# Substitutions in a nanobody modelled against a Brevibacillus thioredoxin family protein

The nanobody covered a largely helical surface of a Brevibacillus thioredoxin family protein, where a hydrophobic strip is bordered by charged and polar side chains. All structures and outcomes were computed by prediction, and none was measured experimentally.

Target: MEELSRTSIANILDPASSGKAAVFIYTPLCGTCKLAARMLEIVEQMLPGLPLYQVNINAMPELAEKWQVTSVPGLYLVERGVIAEKHFALHSVDFLYQQLKSFF

Starting nanobody: QVQLQESGGGLVQAGGSLRLSCAASGTISRSATLGWYRQAPGKEREFVAAIFESGYIVYADSVKGRFTISRDNAKNTVYLQMNSLKPEDTAVYYCAVYIIDYARATLYEYWGQGTQVTVSS

Numbering is sequential along each chain. Target Leu35, Met39, Ile42, Met46, Val93 and Tyr97 formed the strip, with Arg38, Gln45, His91 and Asp94 around it. Each round modified the working design, the best one so far.

## Round 1: V58I+Y102H

Binder Val58, in CDR2, lay against target Tyr97, and Tyr102, in CDR3, hydrogen-bonded to the backbone of target His91. The variant ranked higher and became the working design. Ile58 also reached target Met46, while His102 kept the hydrogen bond and packed against His91. Either closer fit may have helped.

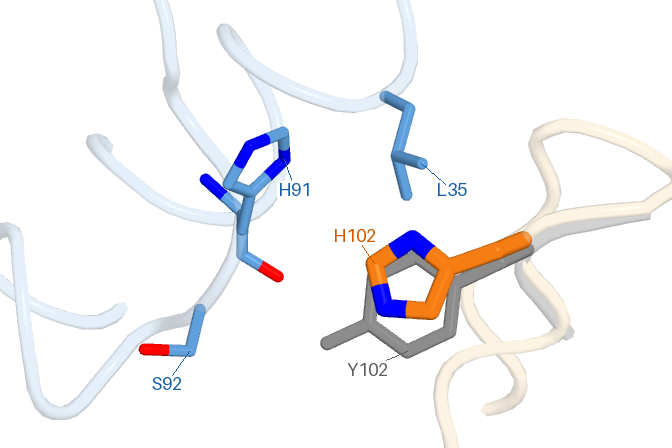
Y102H beside target Leu35, His91 and Ser92, with the old side chain gray, the new one orange and target residues blue. These views use one predicted model apiece and draw its polar contacts as dashes; a bond that most other predictions lack is treated as absent in the text.

## Round 2: T33P+F52L+Y56F+I100L

Binder Thr33 grazed target Met46, and Phe52 rested on Met46, Val93, Asp94 and Tyr97. Tyr56 touched target Gln98, and Ile100 touched Leu35 and Met39. The result was a poorer predicted binder. Pro33 took over Val93 from position 52, Phe56 moved to Tyr97, and Leu100 lost Leu35. Thinner CDR3 packing may have contributed.

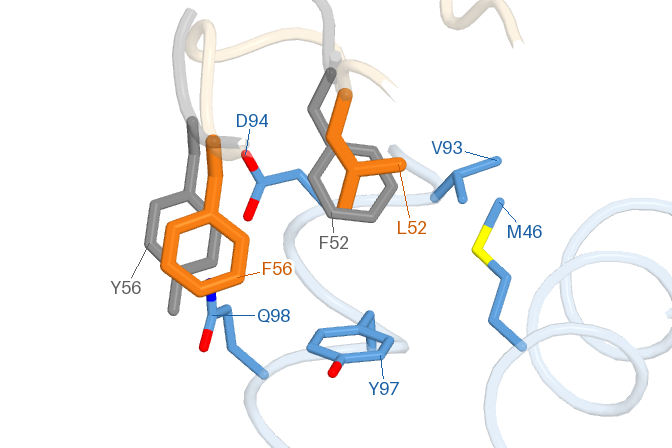
F52L+Y56F with target Met46, Val93, Asp94, Tyr97 and Gln98.

## Round 3: Y98L+L107G

In CDR3, Tyr98 contacted target Ile42 and hydrogen-bonded to Gln45, while Leu107 covered target Arg38, Met39 and Ile42. This variant was expected to be a much weaker binder. Leu98 touched Ile42 and Val93, but Gly107 only brushed Leu35, and binder Tyr37 lost its own bond to Gln45. Uncovering the hydrophobic helix face was a plausible cause.

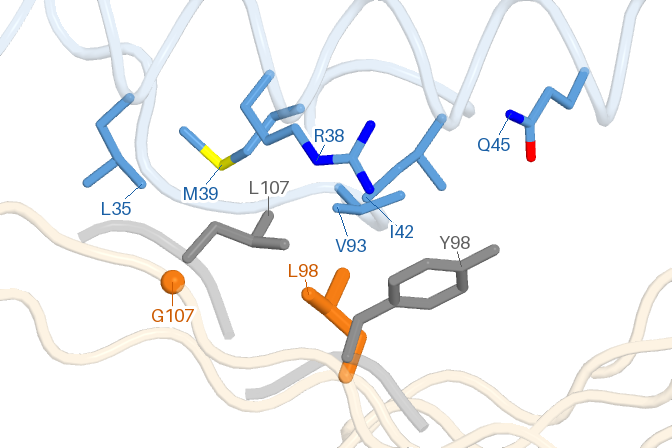
Y98L+L107G with target Leu35, Arg38, Met39, Ile42, Gln45 and Val93.

## Round 4: A50M+I58F

Binder Ala50 scarcely reached target Met46, and Ile58 sat against Met46 and Tyr97. The pair ranked far lower. Met50 packed against Met46 and Phe58 extended to target Gln98, but binder Phe52 lost Tyr97. The added bulk may have crowded this corner.

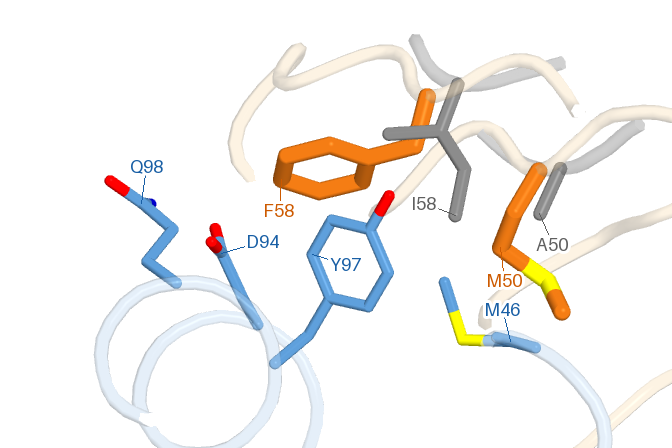
A50M+I58F with target Met46, Asp94, Tyr97 and Gln98.

## Round 5: F52R+E53D+Y98N+L107Q

Binder Phe52, Tyr98 and Leu107 all lay on the hydrophobic strip, and Glu53 grazed target Ser92. The variant was a much poorer predicted binder and adopted a different pose. Arg52 formed salt bridges with target Glu2 and Glu44, Asn98 met target Gly49, and Asp53 and Gln107 had no stable partners. Polar replacements probably left too little to match the strip.

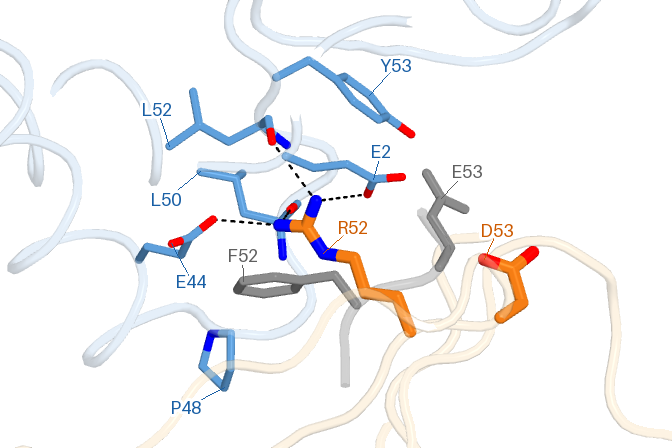
F52R+E53D, with the binders superimposed, near target Glu2, Glu44, Pro48, Leu50, Leu52 and Tyr53.

## Round 6: F52H+S54Y+I58F+A105F

Binder Phe52 and Ile58 shared target Met46 and Tyr97, Ser54 hydrogen-bonded to target Asp94, and Ala105 touched target Gly31. The design ranked far lower. No reliable pose emerged, so contacts could not explain the result, although I58F had also accompanied the large drop in round 4.

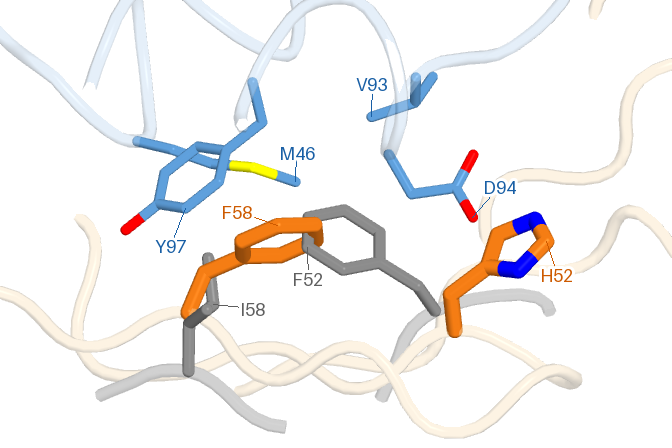
F52H+I58F with target Met46, Val93, Asp94 and Tyr97.

## Round 7: F52G+E109D

Binder Phe52 spanned target Met46, Val93, Asp94 and Tyr97, and Glu109 formed a salt bridge with target Arg38. The variant ranked about level and was not adopted. Asp109 kept the bridge. Gly52 made almost no contact, but binder Glu53 gained hydrogen bonds to target Val93 and Asp94, perhaps compensating for the missing ring.

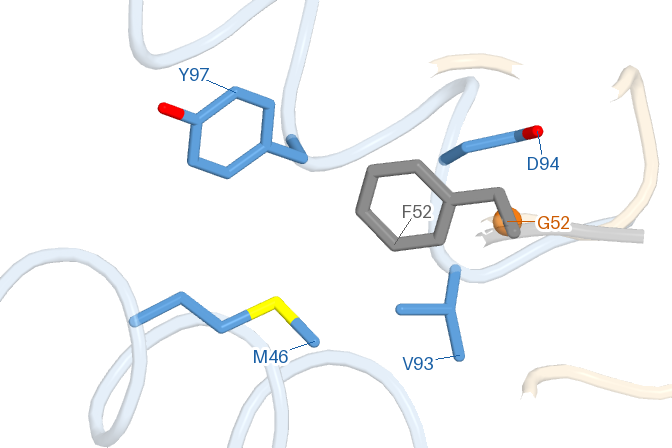
F52G with target Met46, Val93, Asp94 and Tyr97.

## Round 8: A50V+F52Y+E53L+Y98I

Binder Ala50 and Glu53 lightly touched target Met46 and Ser92, respectively. Phe52 lay across the strip, and Tyr98 met target Ile42 and Gln45. A much weaker binder was predicted. Val50 added nothing, Leu53 had no lasting contact, Tyr52 lost Met46 and Tyr97, and Ile98 kept only Ile42. Binder Ser54 also lost its bond to target Asp94, suggesting a less well seated CDR2.

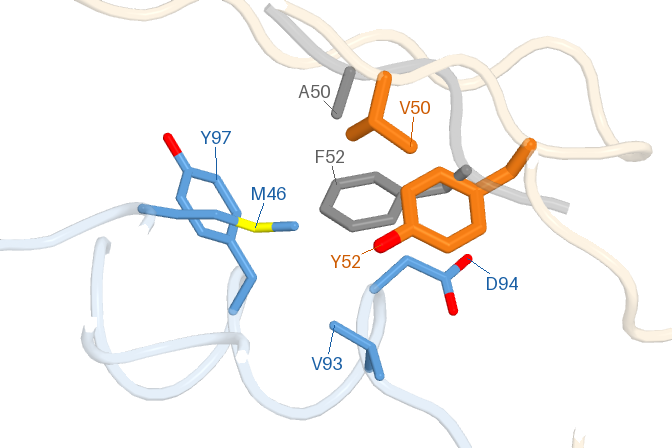
A50V+F52Y with target Met46, Val93, Asp94 and Tyr97.

## Round 9: Y56R+Y98F+I100P+A105D

Binder Tyr56 touched target Gln98, and Tyr98 engaged Ile42 and Gln45. Ile100 lay on target Leu35 and Met39, and Ala105 on Gly31. This combination was expected to be a stronger binder and became the working design.

Arg56 kept Gln98 and added a salt bridge to target Asp94, while Asp105 touched both Gly31 and Thr32. Phe98 retained Ile42 but, lacking a hydroxyl, gave up the Gln45 bond. Pro100 made little contact, although binder His102 now reached Leu35 and Glu53 hydrogen-bonded to target Ser92. The new charge pair was a plausible contributor, but no substitution was tested alone.

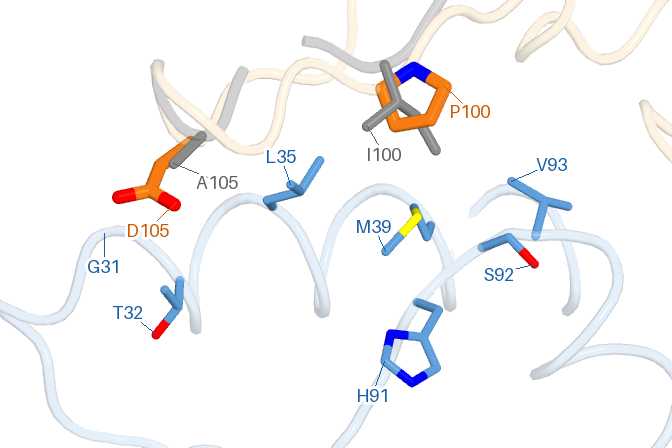
I100P+A105D with target Gly31, Thr32, Leu35, Met39, His91, Ser92 and Val93.

## Round 10: E53P+T106V

Binder Glu53 hydrogen-bonded to target Ser92 but sat near the like-charged Asp94, and Thr106 skimmed target Leu35. The ranking was essentially unchanged, and the working design stayed. Pro53 made no stable contact, and Val106 remained peripheral. Losing a bond and relieving a repulsion may have cancelled out.

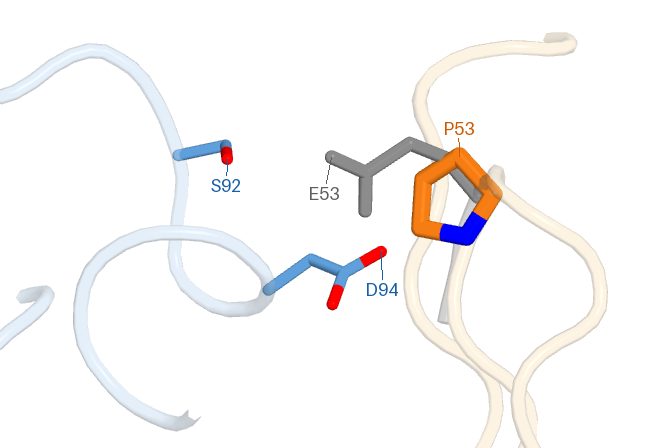
E53P with target Ser92 and Asp94.

## Round 11: F52T+R56H+L107D+E109H

Binder Phe52 covered the strip beside Arg56, which paired with target Asp94. Leu107 lay on target Arg38 and Met39, and Glu109 paired with Arg38. The variant ranked far lower, and its pose shifted. Thr52 and His56 hydrogen-bonded to Asp94, but Asp107 found no partner and His109 only grazed target Glu41. The new bonds apparently could not replace the salt bridges and hydrophobic cover.

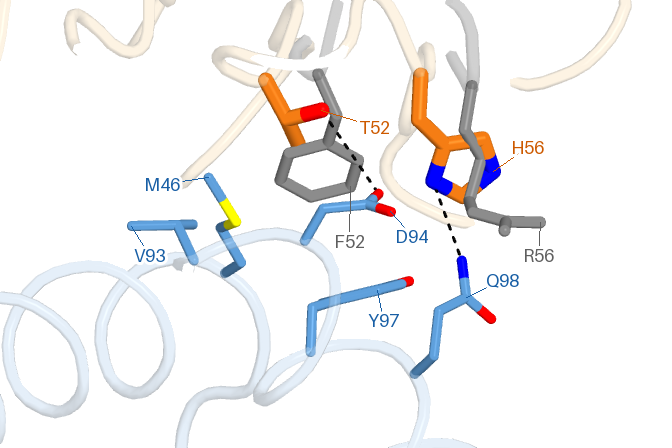
F52T+R56H with target Met46, Val93, Asp94, Tyr97 and Gln98.

## Round 12: S54G+F98M+H102G+D105G

Binder Ser54 bonded to target Asp94, and Phe98 touched Ile42. His102 engaged target Leu35 and His91, and Asp105 lay on Gly31 and Thr32. These changes gave a poorer predicted binder. Met98 kept Ile42, but the glycines made faint contact at most. Lost side-chain interactions, and possibly looser loops, could account for the decline.

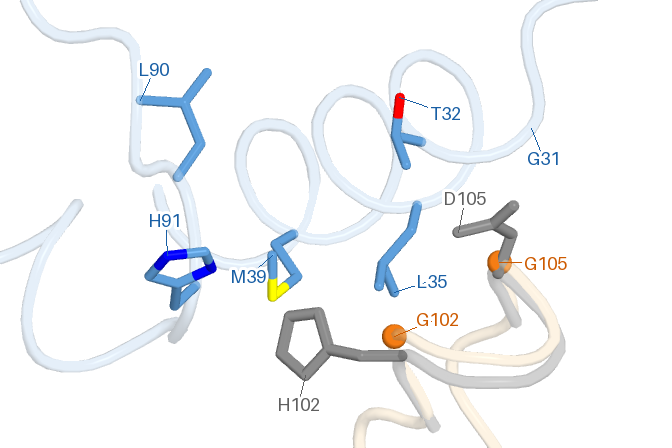
H102G+D105G with target Gly31, Thr32, Leu35, Met39, Leu90 and His91.

## Round 13: T33M+F52W+R56Q+H102V

Binder Thr33 grazed target Met46 and Val93, both covered by Phe52. Arg56 paired with target Asp94, and His102 engaged Leu35 and His91. The design ranked lower. Met33 gained packing on target Ile42 and Met46, but Trp52 lost Met46 and Tyr97, Gln56 lost the salt bridge, and Val102 lost Leu35 and the backbone bond. Binder Glu53 and Ser54 also shed their hydrogen bonds, so the polar losses probably outweighed the new packing.

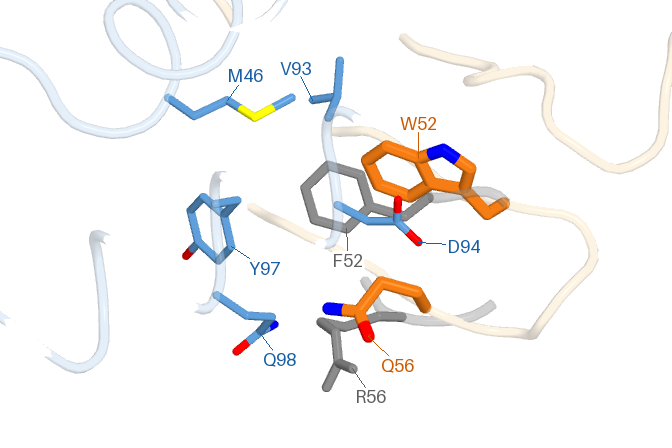
F52W+R56Q with target Met46, Val93, Asp94, Tyr97 and Gln98.

## Round 14: S31N+E53P

Binder Ser31, in CDR1, had no stable target contact, and Glu53 bonded to target Ser92 near Asp94. Predicted binding was about the same, and neither change was kept. Neither Asn31 nor Pro53 engaged the target steadily. Together with round 10, this suggested that Glu53 offered little net benefit.

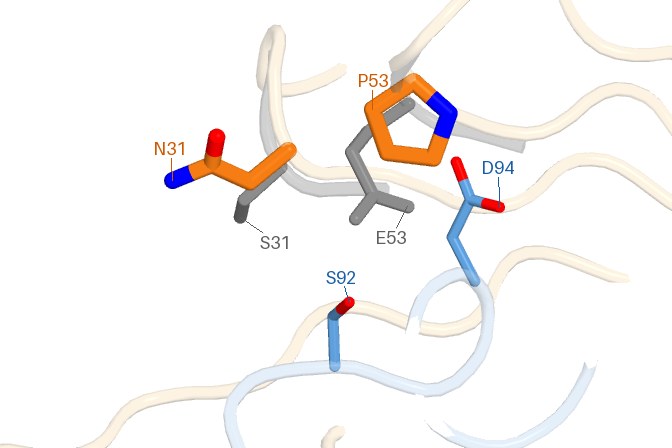
S31N+E53P with target Ser92 and Asp94.

## Round 15: F52D+F98R+D105H+L107Q

Binder Phe52, Phe98 and Leu107 covered target Met46, Ile42 and Met39, among others, while Asp105 touched Gly31 and Thr32. The variant was expected to be a far weaker binder. Its placement was too uncertain to assign contacts. As in round 5, polar or charged groups at positions 52, 98 and 107 probably suited the strip poorly.

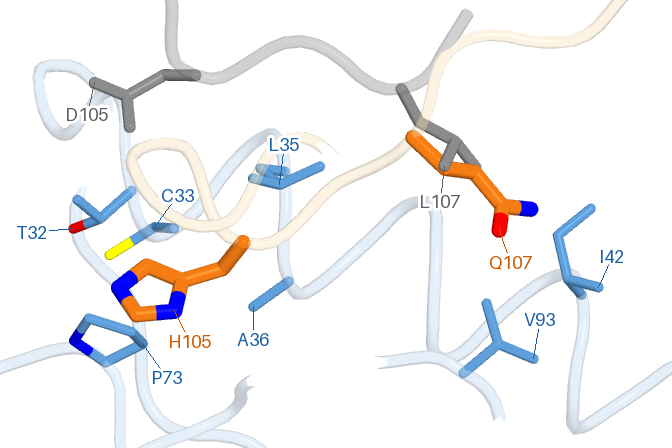
D105H+L107Q, overlaid on the working design's pose, with target Thr32, Cys33, Leu35, Ala36, Ile42, Pro73 and Val93.

## Round 16: F52L+E53Y+S54N+D105E

Binder Phe52 lay on the strip, Glu53 and Ser54 bonded to target Ser92 and Asp94, respectively, and Asp105 touched Gly31 and Thr32. This set ranked far lower. Leu52 lost target Val93, while Glu105 kept the old contacts. Tyr53 and Asn54 both packed against Asp94 and bonded to it through their backbones, and binder Arg56 lost its salt bridge. The rearranged CDR2 may have displaced that arginine.

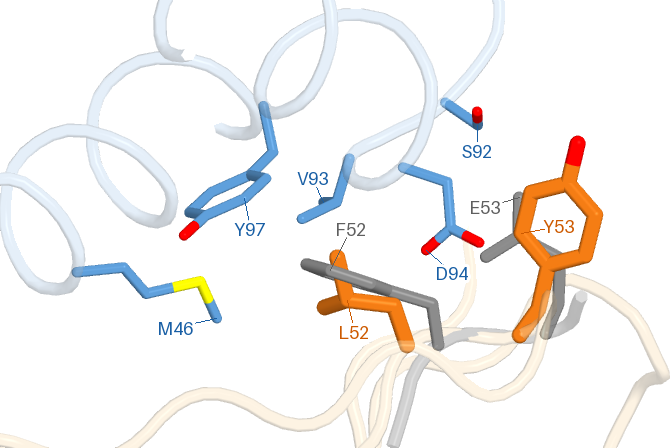
F52L+E53Y with target Met46, Ser92, Val93, Asp94 and Tyr97.

## The final design and what the target favors

The best design came from round 9 and carried V58I+Y102H together with Y56R+Y98F+I100P+A105D. It ranked far higher than the starting nanobody, and its interface was predicted with confidence.

Final nanobody: QVQLQESGGGLVQAGGSLRLSCAASGTISRSATLGWYRQAPGKEREFVAAIFESGRIIYADSVKGRFTISRDNAKNTVYLQMNSLKPEDTAVYYCAVFIPDHARDTLYEYWGQGTQVTVSS

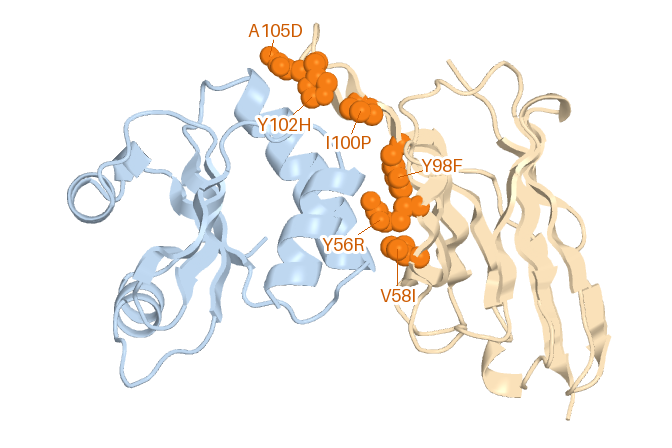
The final complex, with the target pale blue, the binder pale orange and side chains that differ from the start as orange spheres.

The predictions favored hydrophobic cover along the strip: binder Leu107 on target Arg38 and Met39, Phe98 on Ile42, and Phe47, Phe52 and Ile58 around Met46, with the last two also on Tyr97. Every replacement of Leu107 accompanied a large drop, though none was made alone. The ring at position 52 was not indispensable, since a glycine variant held level.

Around the strip, they favored complementary polar groups: binder Arg56 and Ser54 facing target Asp94, an acid at position 109 facing Arg38, and framework Tyr37 bonded to Gln45. Binder His102 suited target His91 and Leu35, and Asp105 fitted against Gly31 and Thr32. Binder positions 31, 53 and 106 tolerated change in the level variants.

Since substitutions always came in groups, the warnings apply to combinations. The predictions disfavored added bulk at binder positions 50 and 58, polar or charged replacements across 52, 98 and 107, glycines at 54, 102 and 105 together, and CDR2 changes that broke the pairing with target Asp94.